# A nanobody against a DUF6129 protein, substitution by substitution

The starting design was a 116-residue nanobody that sat with its CDR2 loop across the strands of its target, a DUF6129 family protein from Aliagarivorans (possibly a single domain of it). All structures and effects on binding described here came from computational prediction, and none was measured in a laboratory.

Target sequence: MSMRNTPIESQLLEKLVLEISAKPEEAAIQQLRQHYPGLPMIVCSEDDMFEREPFQTHEGFDLHLMARSMGCARLTHQLESAAGVIIALHEEE

Starting nanobody: QVQLVESGGGLVRTGGSLRLSCAASGSASNIKSMKWYRQAPGLQREWIATIFGLNFGIYASSVEGRFTGSRENEETVYLYLNNLEPEDTAVYYCEVNALSPTDNYWGQGTQVTVSS

This is the structural model for those sequences.
Amino acid sequence: MSMRNTPIESQLLEKLVLEISAKPEEAAIQQLRQHYPGLPMIVCSEDDMFEREPFQTHEGFDLHLMARSMGCARLTHQLESAAGVIIALHEEE
Amino acid sequence: QVQLVESGGGLVRTGGSLRLSCAASGSASNIKSMKWYRQAPGLQREWIATIFGLNFGIYASSVEGRFTGSRENEETVYLYLNNLEPEDTAVYYCEVNALSPTDNYWGQGTQVTVSS
């Protein structure tokens, strides 16, 4: 069975970033999942990522990219390898 | 409330392997990540891994390539310790993190002892 890996398109990512930026809160992001079927999406605290550098930093959250590699998921900084996202929320003000 | 039980520690020779487990109860469906830490005698607690629900993990450089986490089910995460060295001797703890901020719960830890 071949591994199916659908890279994230930049336009999809830009739309997602705008939607998260409008309300960077867990409840709002959980609702966004329904608009992105088939996109693995982890929501966590920025503290969960320790010193790992994000793909992008935004107001209220950091964005990390996940790639599938040899049956594992790993962080990537290359959008063409990305198959999922991690949204690491900053502490609220 | 989440309750955590670490297990799988023991005495092993250098180059040996162990499998640690962390079992969480009480809120399994809300668990987003499990973290592993260790504390050697006289040293500060050290983060070593975070295991996410997509069976994805990130690791400290000191253990990357030797330690691997996997998720057995929604309540249980394993940490496979390979090519163990005496410097890996420590009490290993897991911590569960839900997206709602809570004070973290630590289990009693599981002792790993690596002999020369």

Residues are numbered sequentially along each chain, without an antibody numbering scheme.

In CDR2, Phe52, Leu54, Phe56 and Ile58 covered a largely hydrophobic target surface that included Ile42, Met49, Met66, Leu75 and Ile86. The binder's Lys35 formed a salt bridge with target Asp48 and joined framework residues Tyr37 and Trp47 around target Phe50. Binder Asn97 hydrogen-bonded to the same Asp48, and binder Glu64 paired with target Arg52.

Each trial altered the incumbent, the best design so far, and was judged against it.

## Around target Met49 and the neighboring strands

Trial 1 combined S33V in CDR1 with I58L in CDR2. Ser33 had grazed target Asp48, while Ile58 lay against target Met49 and Leu75. The prediction was that the pair strengthened binding, and it became the incumbent.

Val33 rested against Asp48, and Leu58 kept isoleucine's partners while also reaching target Arg52. Binder Asn55 gained contact with target Cys72 and a backbone hydrogen bond to Ala73, although the Glu64 salt bridge disappeared. Closer packing probably helped, but neither substitution could be credited alone.

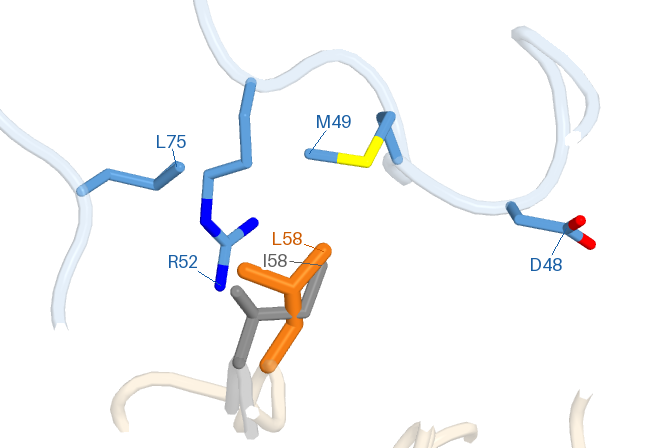
I58L beside target Asp48, Met49, Arg52 and Leu75, with the old side chain gray, the new one orange and target residues blue. Only one of the repeated predictions is pictured each time, with dashes for its possible hydrogen bonds; the text goes by what most predictions agree on, which may be fewer bonds.

Trial 2 made F56S and L58F. Phe56 had spread across target Ile42, Met49, Met66, Ala73, Arg74, Leu75 and Ile86, with Leu58 beside it on Met49, Arg52 and Leu75. For the complex, this was predicted to be a strongly affinity-reducing change.

The variant could not be placed reliably on the target. Serine probably left the hydrophobic patch uncovered, and phenylalanine may have crowded position 58.

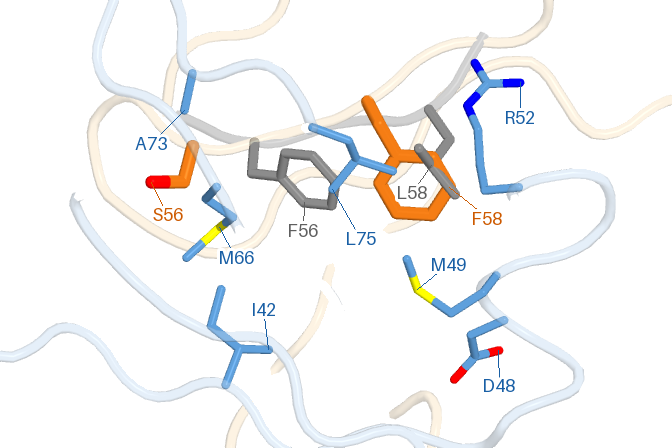
F56S and L58F among target residues including Ile42, Met49, Met66 and Leu75.

Trial 3 introduced L54P, replacing a leucine that touched target Pro40 and Ile42. Predicted binding was diminished.

Pro54 made no lasting contact and binder Asn55 left target Cys72, though binder Thr50 gained a hydrogen bond to the target's Asp48 backbone. Proline is short and constrains the backbone, so it may have both lacked reach and distorted the loop.

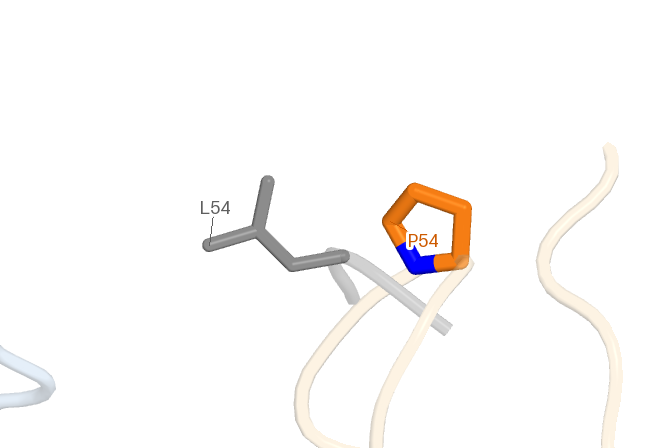
L54P, with the old binder laid onto the new pose and no target residue near enough to draw.

Trial 4 tested Y59V. Tyr59 had used its backbone to hydrogen-bond with target Arg52. In the model, the substitution appeared to compromise binding.

Val59 kept that bond, and binder Tyr37 and Thr50 picked up contacts. However, Asn55 lost its hold on target Cys72 and Ala73, and Leu58 slipped off Arg52. The tyrosine ring may have supported the shape of CDR2 from within the binder.

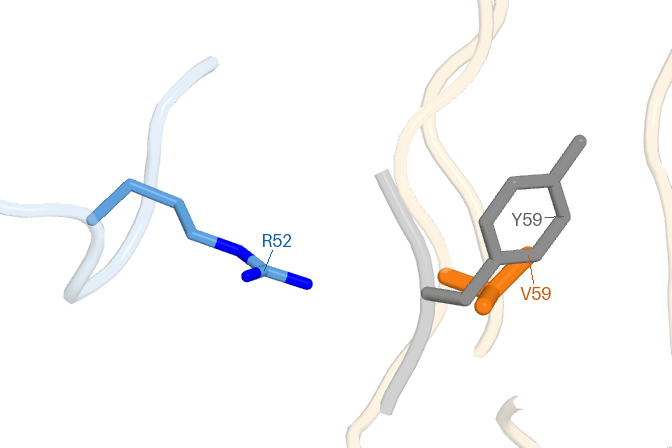
Y59V next to target Arg52.

## CDR2 and its neighbors, from target Ile42 to Arg52

Trial 5 made F52K. Phe52 had nestled among target Ile42, Cys44, Asp48 and Met49. The substitution appeared highly detrimental to predicted binding.

No dependable binding arrangement emerged. Despite the nearby aspartate, the site was mostly nonpolar, and a flexible, charged chain was probably a poor replacement for a flat ring.

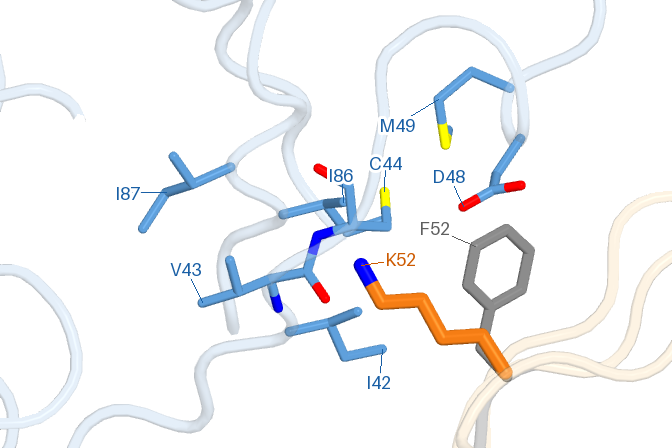
F52K laid onto the earlier pose, near target residues including Ile42, Cys44, Asp48 and Met49.

Trial 6 paired L58N with N97H in CDR3. Leu58 had contacted target Met49, Arg52 and Leu75, whereas Asn97 by then only brushed Asp48. The computed result was a regression from the incumbent.

Asn58 hydrogen-bonded to Arg52 and the Asp48 backbone but abandoned Met49 and Leu75, and His97 just skimmed target Ser45. Binder Phe56 also lost target Ile42, and Tyr59 lost its bond to Arg52. The new hydrogen bonds may not have repaid the lost hydrophobic contact, although histidine could have shared the blame.

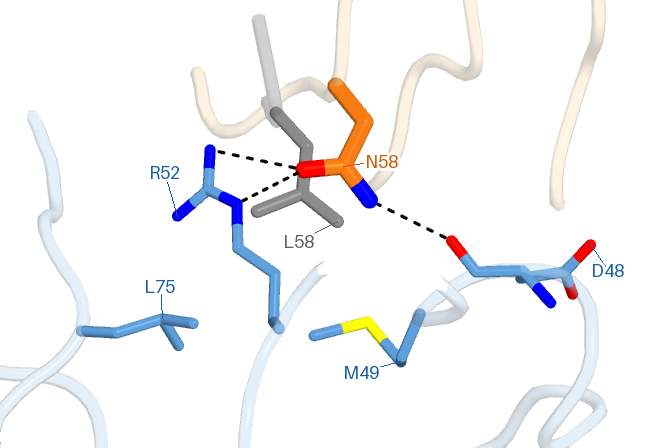
L58N with target Asp48, Met49, Arg52 and Leu75.

Trial 7 brought together V33P, L54I, F56N and Y59S. Val33 had touched target Asp48, Leu54 had met Pro40 and Ile42, Phe56 had covered the patch around Met66 and Leu75, and Tyr59 had bonded to Arg52. The prediction was that the combination weakened binding.

The binder shifted. Pro33 moved to target Cys44, Ile54 found no consistent partner, Asn56 retained only Met66 and Ala73, and Ser59 kept the backbone bond. Binder Phe52 traded Cys44 and Asp48 for Ile86. Thinner hydrophobic coverage was a plausible cause, though no single substitution was isolated.

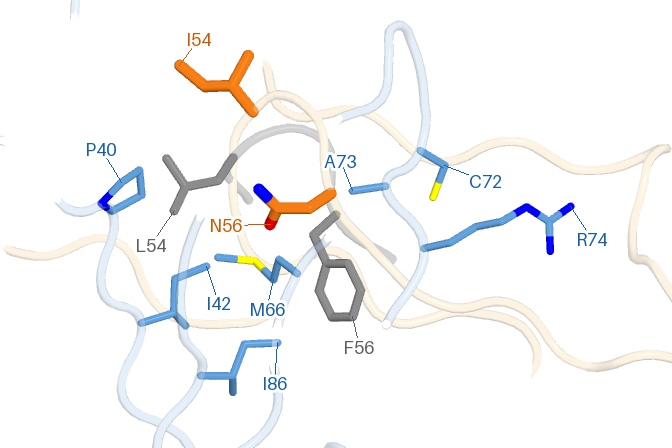
F56N and L54I near target residues including Pro40, Ile42, Met66 and Ala73.

Trial 8 tested F52Y, adding a hydroxyl to the ring that lay among target Ile42, Cys44, Asp48 and Met49. For the complex, this was computed to be a sharply affinity-reducing change.

The model could not settle on a placement. The hydroxyl may have been forced into a snug site without a suitable hydrogen-bonding partner. As with lysine, polarity seemed unwelcome here.

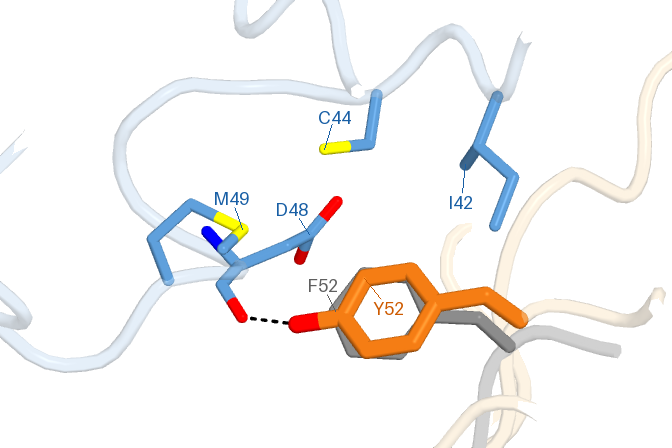
F52Y with target Ile42, Cys44, Asp48 and Met49.

Trial 9 combined K32A, K35Y, T50G and N55G. Lys32 and Lys35 had formed salt bridges with target Glu26 and Asp48, respectively, and Lys35 also leaned on Phe50. Thr50 lightly touched Asp48 and Phe50, while Asn55 engaged Cys72 and Ala73. Predicted binding was greatly diminished.

No trustworthy complex resulted. Removing the lysines' charge pairing could have been responsible, as could loosening CDR2 with glycines.

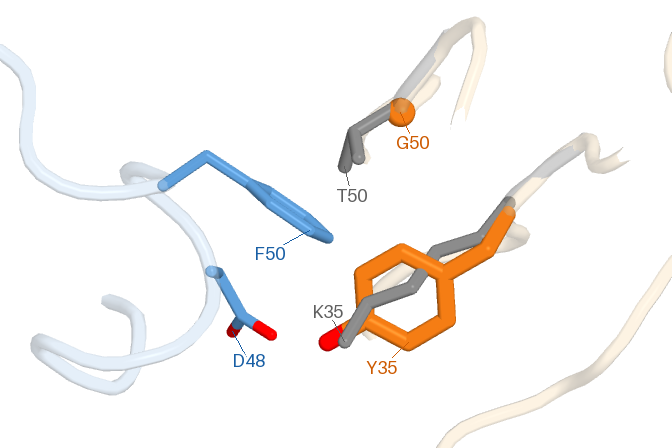
K35Y and T50G laid onto the earlier pose, beside target Asp48 and Phe50.

## The rim near target Arg33, Glu26 and Pro40

Trial 10 introduced G53E where glycine had made only glancing contact with target Ile42. In the model, it appeared to boost binding, and the variant became the incumbent.

Glu53 formed a salt bridge with Arg33 on a target helix. That charge pairing probably accounted for the gain, which came even though binder Asn55 lost its Cys72 contact and its backbone bond to Ala73.

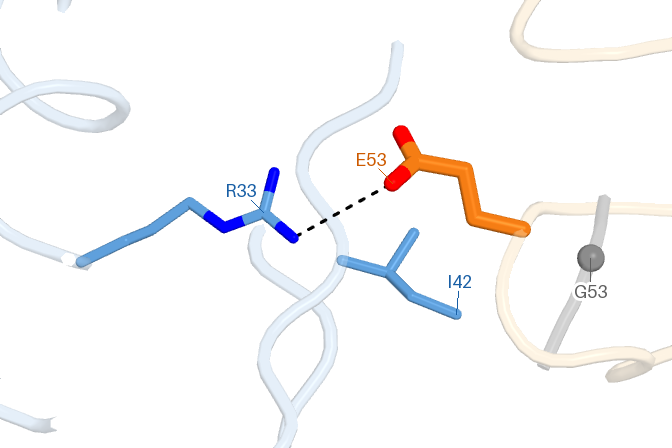
G53E with target Arg33 and Ile42.

Trial 11 made L99F in CDR3, where leucine had brushed target Glu26. The substitution appeared inconsequential for predicted binding, and Leu99 stayed.

Phe99 made no persistent contact, so its extra hydrophobic surface apparently went unused.

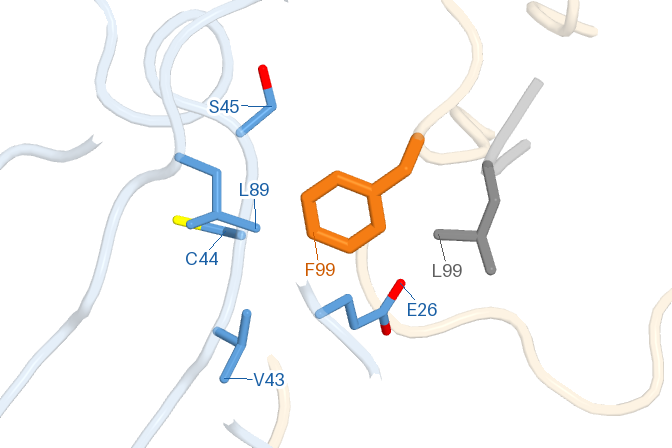
L99F, with the old binder laid onto the new pose, near target residues including Glu26, Cys44 and Ser45.

Trial 12 combined L54F, N55G, F56L and D103E. Leu54 had touched target Pro40 and Ile42, Asn55 now only grazed Ala73, and Phe56 covered Ile42, Met66, Ala73, Arg74, Leu75 and Ile86. Asp103 had no regular partner. The computed result was an improvement on the incumbent, and all four were carried forward.

Phe54 extended its position's reach to target Met1 and Met66, while Leu56 kept all of Phe56's partners. Gly55 restored the backbone bond to Ala73, and Glu103 remained unengaged. Glycine's flexibility may have let the rearranged hydrophobic side chains settle, but the gain belonged to the group. N55G had also been part of trial 9, a reminder that a combination says little about each member.

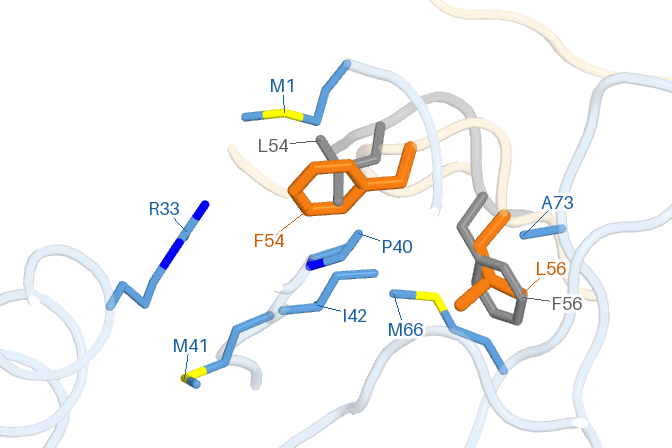
F56L and L54F among target residues including Met1, Pro40, Ile42, Met66 and Ala73.

## CDR3 and the surface around target Cys44

Trial 13 tested A98L at a position with no sustained target contact. The prediction was that it strengthened binding, and it joined the incumbent.

Leu98 did not engage the target either, but binder Ser100 gained a hydrogen bond to target Glu26. The leucine may have acted indirectly by shaping CDR3.

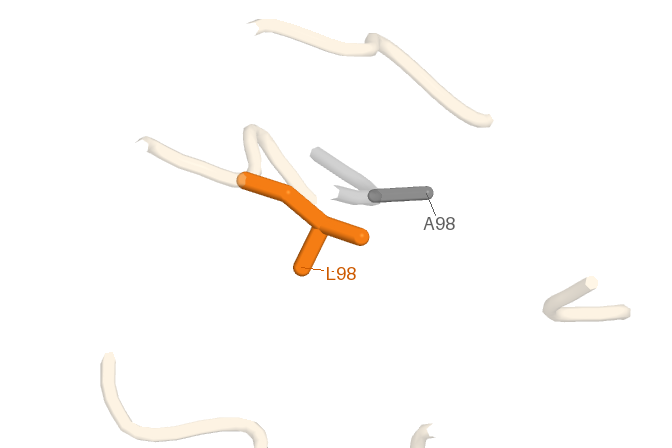
A98L, with no target residue close enough to draw.

Trial 14 made N97S, shortening a side chain that only just reached target Asp48. For the complex, this was predicted to be an affinity-neutral change, and Asn97 was retained.

Ser97 lost even that light touch, suggesting that it had contributed little.

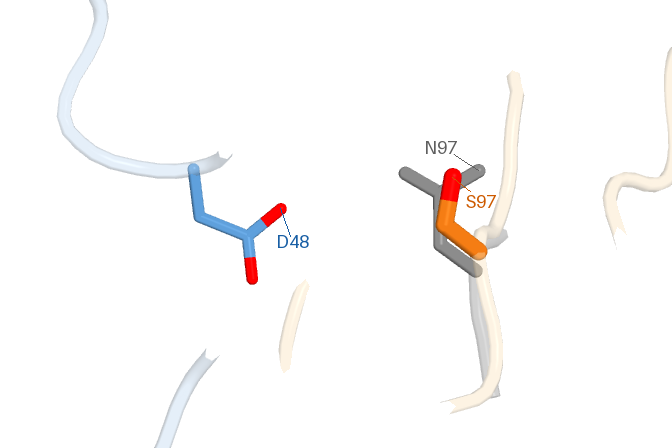
N97S near target Asp48.

Trial 15 introduced V33I, where valine had rested on target Asp48. Predicted binding was preserved at about the same level, so Val33 remained.

Ile33 contacted target Cys44 instead, apparently an even exchange.

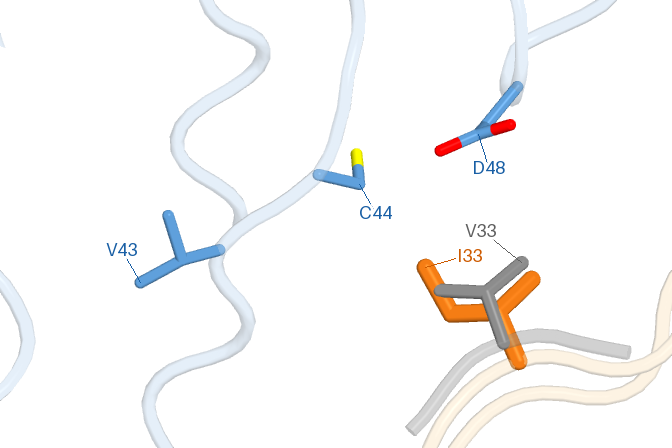
V33I with target Val43, Cys44 and Asp48.

Trial 16 paired F52W with G55V. Phe52 had occupied its site among target Ile42, Cys44, Asp48 and Met49, and Gly55 had bonded to the Ala73 backbone. In the model, the pair appeared to compromise binding severely.

Trp52 kept the same neighbors, but Val55 touched target Cys72 and lacked the backbone bond. Binder Phe54 lost Met66, and Leu56 lost Arg74 and Leu75. Either the larger ring or the branched valine could have lifted CDR2 away from the strands.

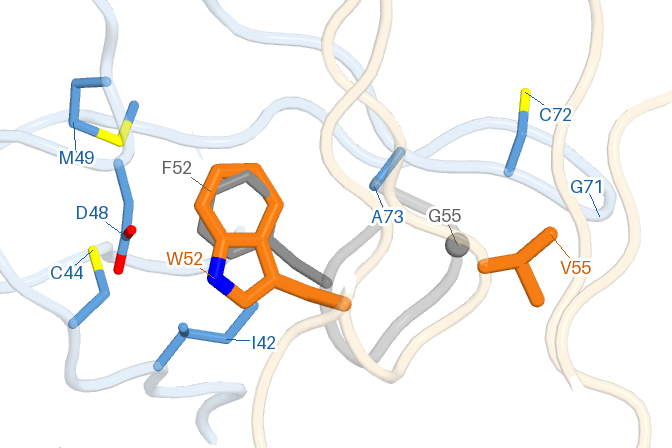
F52W and G55V near target residues including Ile42, Cys44, Met49, Cys72 and Ala73.

Trial 17 combined V33I with S100G. Val33 had contacted target Asp48, and Ser100 had hydrogen-bonded to target Glu26. The pair appeared detrimental to predicted binding and was not kept.

Ile33 again moved to Cys44, while Gly100 lost touch with the target. Because V33I alone had been neutral on the same incumbent, S100G was the likely cause, through the lost hydrogen bond or a looser loop.

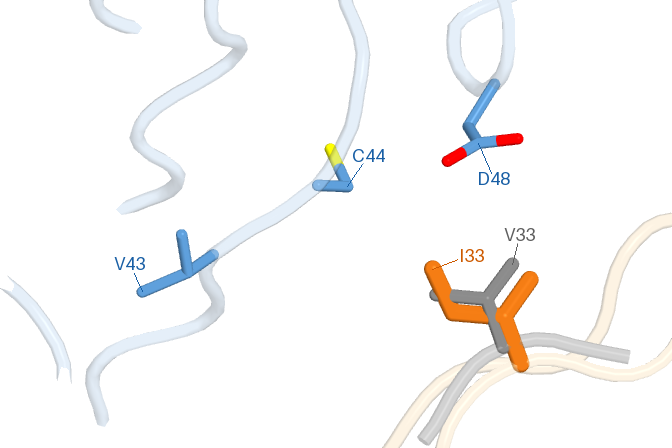
V33I beside target Val43, Cys44 and Asp48.

## The whole interface

The best design was the one from trial 13, carrying S33V, G53E, L54F, N55G, F56L, I58L, A98L and D103E. It was predicted to bind far better than the start, with a confidently modelled interface.

Final nanobody: QVQLVESGGGLVRTGGSLRLSCAASGSASNIKVMKWYRQAPGLQREWIATIFEFGLGLYASSVEGRFTGSRENEETVYLYLNNLEPEDTAVYYCEVNLLSPTENYWGQGTQVTVSS

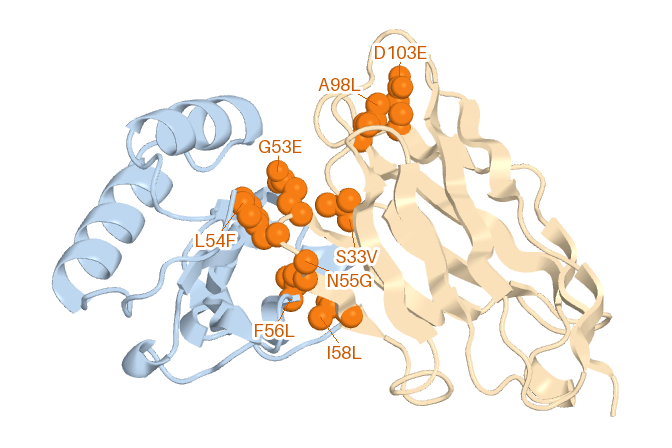
The final complex, with the target pale blue, the binder pale orange and side chains that differ from the start shown as orange spheres.

The predictions favored a hydrophobic CDR2 laid across the target's strands. Binder position 52 did best as phenylalanine, against target Ile42, Cys44 and Met49. Position 54 suited phenylalanine or leucine over Pro40 and Ile42, position 56 leucine or phenylalanine over Met66, Leu75 and Ile86, and position 58 leucine over Met49 and Leu75. Glycine at 55 allowed a backbone bond to target Ala73, and Tyr59 seemed to support the loop.

Around this core, the predictions favored matched polar partners: binder Glu53 for target Arg33, Lys35 for Asp48, and Ser100 for Glu26, helped indirectly by Leu98. Binder Lys35 and Trp47 also flanked target Phe50, though neither was tested alone. Positions 33, 97 and 99 tolerated the conservative single substitutions tried.

The predictions argued against lysine or tyrosine at 52, proline at 54 and valine at 59. With less certainty, because they came in combinations, they also disfavored small polar residues at 56 or 58, added bulk at 52 and 55 together, and the loss of the serine at 100.